# Substitutions in a minibinder against an HPt domain-containing protein

The target was an HPt domain-containing protein from Nitrosopumilus.

Target sequence: MSDEFIKIATEEINEEIQAISTILKSCKDNDDVYQNSKDLQSHTHKIKGLAPMMGQEGLGAICSTLDAILKQINDGKKVEGIFDILFEALPHMENSMSQSNYDMNGISDKITNFSSNLK

Starting binder sequence: DFEINEDISLDEFLDEFLEYYGFRDAARFRRLFRRLRKAGISEEEIKFLIIRMGYFMYDDDDFAQ

Modelled complex:
Amino acid sequence: MSDEFIKIATEEINEEIQAISTILKSCKDNDDVYQNSKDLQSHTHKIKGLAPMMGQEGLGAICSTLDAILKQINDGKKVEGIFDILFEALPHMENSMSQSNYDMNGISDKITNFSSNLK
Amino acid sequence: DFEINEDISLDEFLDEFLEYYGFRDAARFRRLFRRLRKAGISEEEIKFLIIRMGYFMYDDDDFAQ
Repeated sequence: MSDEFIKIATEEINEEIQAISTILKSCKDNDDVYQNSKDLQSHTHKIKGLAPMMGQEGLGAICSTLDAILKQINDGKKVEGIFDILFEALPHMENSMSQSNYDMNGISDKITNFSSNLK
Repeated sequence: DFEINEDISLDEFLDEFLEYYGFRDAARFRRLFRRLRKAGISEEEIKFLIIRMGYFMYDDDDFAQ
């Protein structure tokens, strides 16, 4: 993977994370997430595709899970705890892009457990 | 399923890719690929990057009718 690709992909991913941050800072609860779920999902969808290609496997994995949850919300599902889990995930997503070898395992396990318990 | 076509231009390839996957946010993806081309990444490499990105973004459930 070329250095130019990694540089550009990093800038694109950081833009998507910043967009998520801006949306979540305007939210107070799950209902606000439901109102913004299509926009949130469009951002997690792009990160899901782009992060693994630049070696950000942990970021890609959590965005894949969050993306799947947001798709269900777009279809009308009410998901208790969604605002809290998104808000908690945000600083880990930011850190994964700014810190070498950032450990995503803790937040990844929490998001996976959250997803498994929705059923 | 989408397959690489090395015989067409990058612009034609990108149009087929976006149509095949039904991108909701086509403008942001077009911007990404234009940035890569402007940075000197070859058309062949960009085509492979597009295919790989589609693999990560979509699975069989995304194509359900």

All structures and outcomes here were computed rather than measured, with each effect judged by comparing predicted interfaces.

## Helix 3 and the surface around target G49

The first variant was L49A/M57Q. In the binder's third helix, L49 lay against target M1, F5 and M53, while M57 touched target H45 and G49 and made a backbone hydrogen bond to target K48. Predicted affinity fell sharply, and no reliable binding arrangement emerged. Cutting leucine back to alanine may have left a hydrophobic patch uncovered, although the polar glutamine could also have contributed.

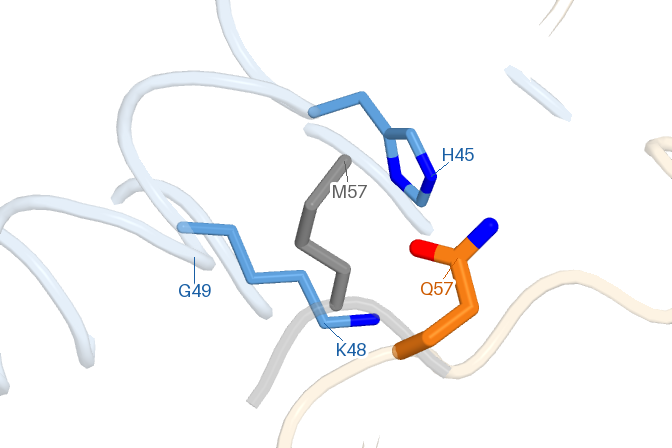
M57Q overlaid on the parent's pose near target H45, K48 and G49, with the old side chain gray, the new one orange and target residues blue. Here and below, any dashes link polar atoms that lie close in one sampled model; the description keeps to bonds found in a majority of the models.

R35F/F56H replaced an arginine that touched target I8 and formed salt bridges with target E11 and E12, and a phenylalanine that covered target G49, P52 and M53. The pair was predicted to be very harmful. The binder could not be placed with confidence, plausibly because one substitution removed charge pairing and the other put a more polar ring on a nonpolar surface.

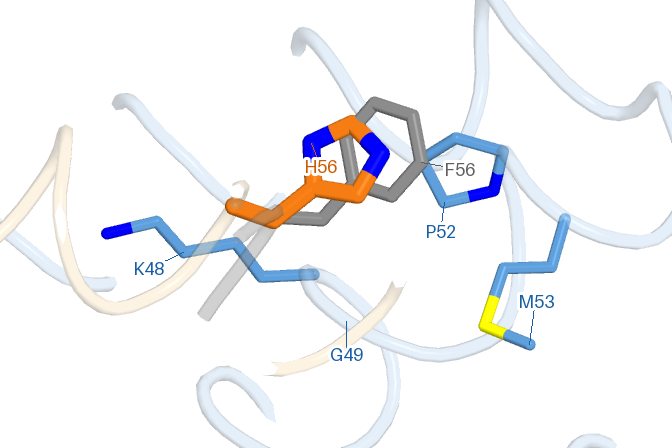
F56H overlaid on the parent's pose, beside target K48, G49, P52 and M53.

F56L/F63Y changed the same phenylalanine along with F63, a binder loop residue with no consistent target contact. This variant was predicted to bind more tightly and became the parent sequence. L56 still covered target G49, P52 and M53, and Y63 stayed uninvolved. That made leucine the likelier cause, perhaps as a more compact fit on the same surface, but neither substitution was tried alone.

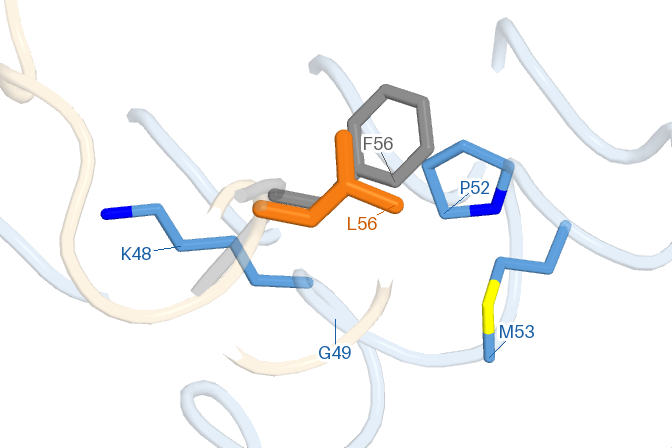
F56L beside target K48, G49, P52 and M53.

In M53Y/D59Q, the binder's own M53 had rested on target G49 and M53, and its D59 had only grazed target K48. Predicted affinity decreased greatly, leaving no dependable model of the complex. Burying a tyrosine hydroxyl without a hydrogen-bond partner is costly, which offered one explanation. Losing a negative charge near the target lysine offered another.

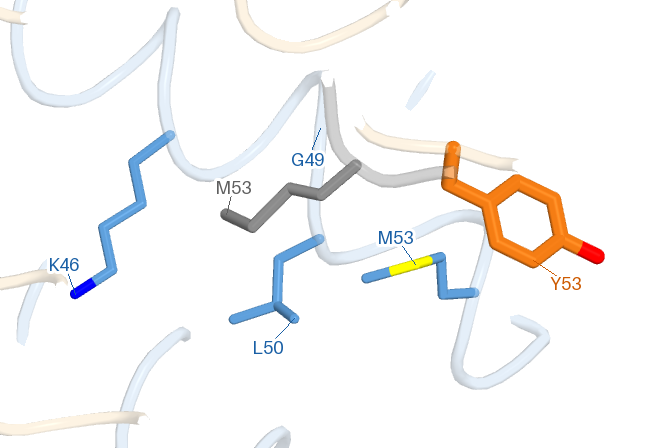
Binder M53Y overlaid on the parent's pose, among target K46, G49, L50 and M53.

## Helix 2 and its neighbors

R28K/M57A altered both contact helices. Binder R28 had formed a salt bridge with target E16 and a hydrogen bond to the backbone of target S42, despite the nearby positive charge of target K46. Binder M57 had lain over target H45 and G49. The substitutions were predicted to impair binding severely.

K28 kept the salt bridge but hydrogen-bonded to target H43 instead, and A57 kept the backbone bond to target K48. Binder Y58 lost its hold on target H45, which binder F23 now touched. Lysine may have been unable to reproduce arginine's hydrogen-bond geometry, though the shorter side chain at 57 could also have mattered.

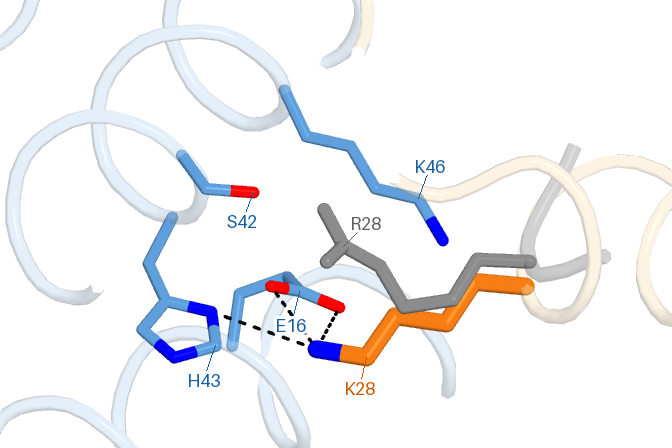
R28K with target E16, S42, H43 and K46.

R28P/R52P exchanged that same arginine and R52, which leaned on target M53. The variant was predicted to bind far more weakly. P52 still touched the methionine, but P28 merely brushed target K46. Binder F29 and L56 lost packing and Y58 lost its hydrogen bond, and new contacts from binder R35 and D59 did not compensate. Proline lacks the backbone NH needed within a helix, so distortion probably added to the loss of R28's interactions.

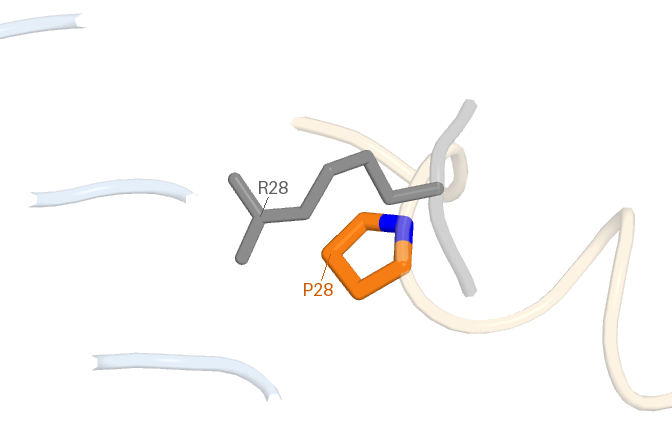
R28P with the old binder overlaid on the new pose and no target residue near enough to draw.

Next came L32F/I41R. Binder L32 had contacted target E12 and L50, and I41, in the loop after helix 2, had contacted target E4 and F5. Predicted affinity fell steeply, and the binder's position became uncertain. A ring at 32 may have crowded the interface, or a charge at 41 may have been poorly suited to the target phenylalanine.

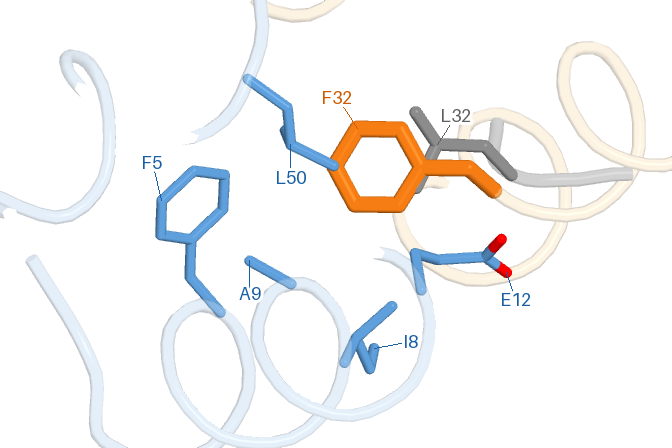
L32F among target F5, I8, A9, E12 and L50.

F23M/F29Y involved a loop phenylalanine with no stable target contact and a helix 2 phenylalanine that lay along target K46. The combination was predicted to be helpful, and both substitutions were carried forward. Y29 stayed on the lysine, M23 made no lasting contact, and binder R24 gained a salt bridge with target D39. A small rearrangement of the loop may have allowed that pairing, but either substitution could have been responsible.

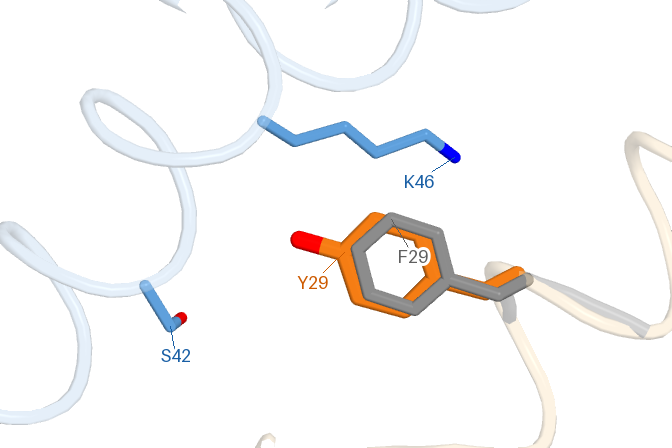
F29Y beside target S42 and K46.

## The hydrophobic center

L36F/M53F changed a leucine that touched target F5 and I8 and the binder methionine over target G49 and M53. Predicted affinity rose, making this the new parent sequence. F36 kept the same partners, while F53 also reached target L50. Binder L49 gained contact with target M53, and binder D60 formed a salt bridge with target K48. Binder R31 lost its bridge to target E15, and M57 no longer touched target G49.

The rings probably filled the nonpolar interface more completely, since glycine has no side chain and leaves room on a helix surface. The contrast with M53Y suggested that a hydroxyl was unwelcome at 53, although the accompanying substitutions and parent sequences differed.

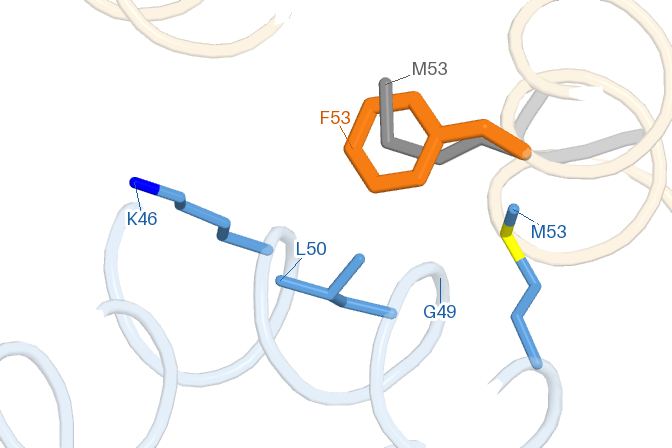
Binder M53F among target K46, G49, L50 and M53.

F36L/L56Y restored leucine opposite target F5 and I8 and replaced the leucine covering target G49, P52 and M53. It was predicted to impair binding greatly, and no convincing complex was found. Leucine at 36 had been tolerated before, so suspicion fell more on Y56. Phenylalanine had also been tolerated at 56, which pointed to the hydroxyl or to crowding beside the newly added binder F53.

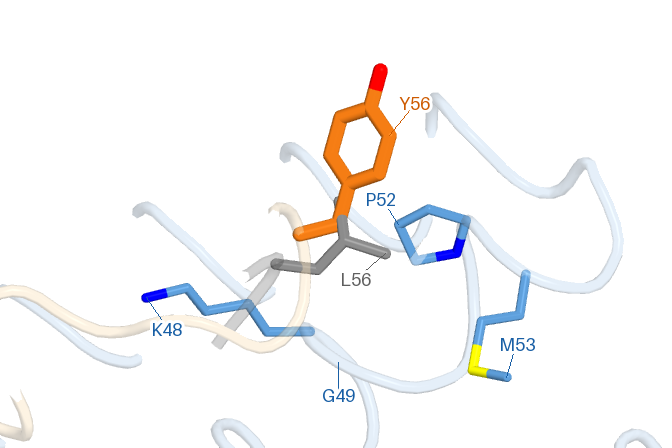
L56Y with target K48, G49, P52 and M53.

S9T/L49Y paired a change at a loop serine that had no regular target contact with one at the leucine against target M1, F5 and M53. A large decrease in predicted affinity followed, with no trustworthy placement of the binder. The bulky, partly polar tyrosine seemed a likelier cause than the conservative loop substitution.

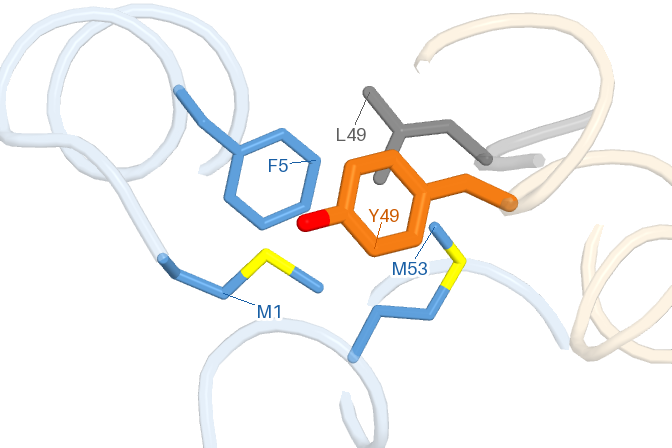
L49Y overlaid on the parent's pose, near target M1, F5 and M53.

R35K/L49Y combined the same tyrosine with a change to the arginine that touched target I8 and bridged target E11 and E12. This too was predicted to be very harmful, and the binding arrangement was again unresolved. The shared outcome strengthened the case against Y49 and left open whether lysine alone would have served at 35.

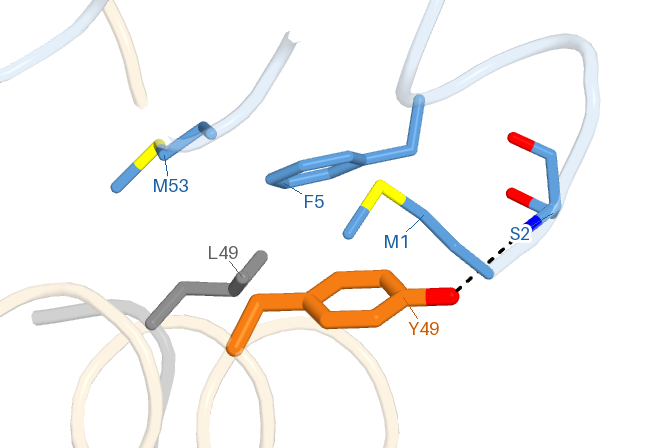
L49Y beside target M1, S2, F5 and M53.

L56W/M57K changed adjacent binder residues: L56 over target G49, P52 and M53, and M57 against target H45 with its backbone bond to target K48. The variant was predicted to bind much more weakly, and its contacts could not be assigned reliably. Tryptophan may have been too large for the site, and lysine may have been repelled by target K48.

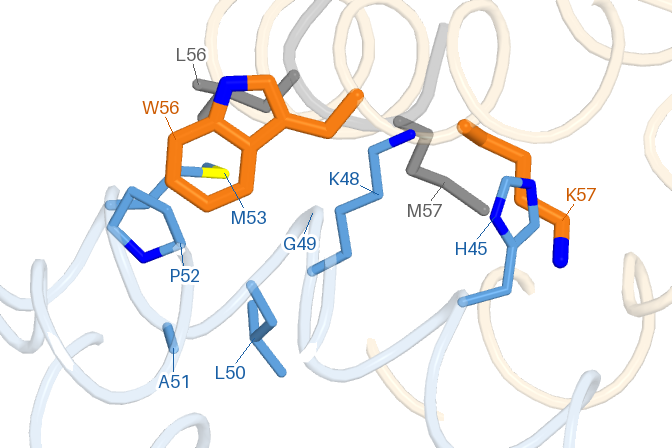
L56W/M57K overlaid on the parent's pose, with target H45, K48, G49, L50, A51, P52 and M53.

## The polar rim and adjoining packing sites

R28L/F36Y replaced the arginine linked to target E16 and S42 and the phenylalanine on target F5 and I8. Predicted affinity fell by a wide margin. L28 lay against target K46 and L50 without the old polar bonds, while Y36 kept the ring's partners. Binder D25 gained a hydrogen bond to target H45, but binder Y29, A39 and R52 lost their packing. Nonpolar contact seemed a poor exchange for R28's interactions, though the hydroxyl at 36 may have had its own cost.

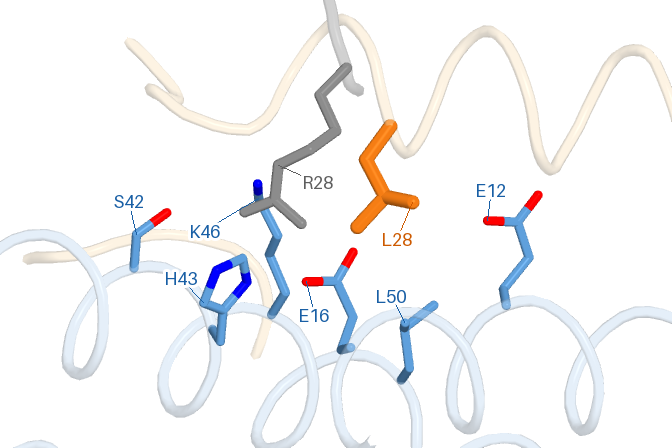
R28L among target E12, E16, S42, H43, K46 and L50.

In D25S/Y29Q, the loop aspartate had only skimmed target S42, and the tyrosine had rested on target K46. The pair was predicted to be strongly harmful, with no well-defined complex. Both phenylalanine and tyrosine at 29 had offered a flat face to the lysine's long side chain, which glutamine may not have matched. The aspartate's faint contact explained little.

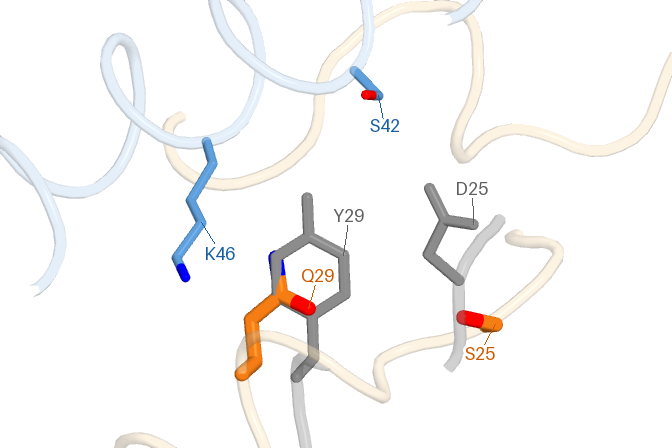
D25S/Y29Q overlaid on the parent's pose, near target S42 and K46.

M57A/D60N shortened the methionine on target H45 and neutralized the aspartate that formed a salt bridge with target K48 and a hydrogen bond with target S64. The change was predicted to be harmless but brought no clear gain, so the parent sequence was kept.

A57 still touched target H45 and made backbone hydrogen bonds to it and to target K48, whereas N60 had no persistent contact. Binder F53 reached target K46, while A39 lost target E4 and L49 lost target M53. Either the replaced side chains mattered little or gains offset losses. Alanine's acceptability here also hinted that R28K had been the main problem in R28K/M57A, albeit in a different background.

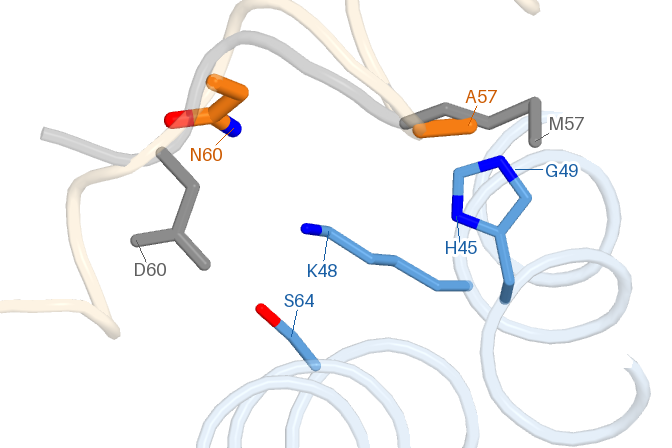
M57A/D60N with target H45, K48, G49 and S64.

L56R/D60K changed that same aspartate and the leucine over target G49, P52 and M53. Predicted affinity decreased drastically, and the binder had no reliable position. Arginine probably placed a charge on a nonpolar patch, while lysine likely turned an attraction to target K48 into repulsion.

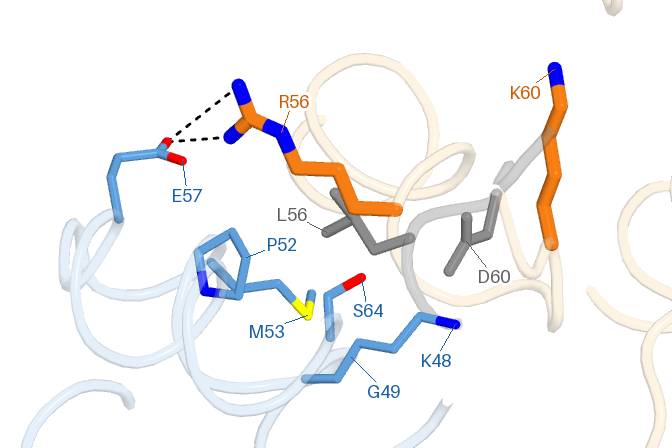
L56R/D60K with target K48, G49, P52, M53, E57 and S64.

## The interface as a whole

The best design carried F23M/F29Y/L36F/M53F/F56L/F63Y. It had a confidently modelled interface and was predicted to bind far more tightly than the starting binder.

Its sequence: DFEINEDISLDEFLDEFLEYYGMRDAARYRRLFRRFRKAGISEEEIKFLIIRFGYLMYDDDDYAQ

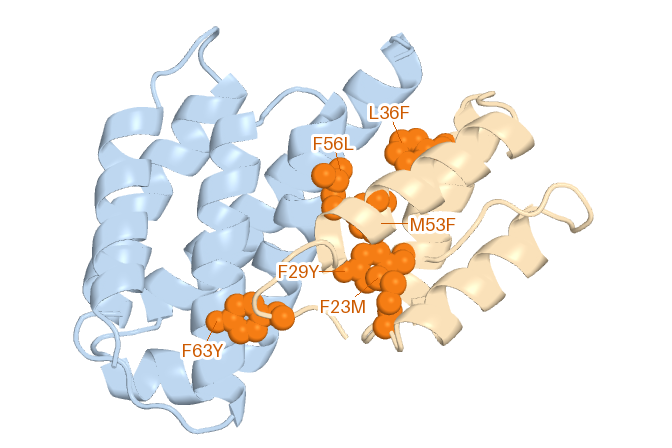
The whole final complex, with the target pale blue, the binder pale orange and side chains that differ from the start as orange spheres.

The predictions favored a closely fitted hydrophobic center. On the binder, that meant phenylalanine at 36 against target F5 and I8, leucine at 49 against target M1, F5 and M53, phenylalanine at 53 over target G49, L50 and M53, and leucine at 56 beside target P52. Aliphatic L32 and I41 completed the binder's packing surface.

Around that center, they favored arginine at 28 for target E16 and S42, an aromatic ring at 29 for target K46, and binder R35 and R24 opposite the target's acidic E11, E12 and D39. Binder Y58 held target H45, while the side chains of M57 and D60 appeared replaceable by alanine and asparagine.

The predictions argued against replacing binder R28, putting proline in the contact helices, making position 49 much smaller or larger, placing polar or oversized groups at 53 or 56, and adding positive charge near target K48. Because every variant carried two substitutions, these preferences for individual positions remained inferences.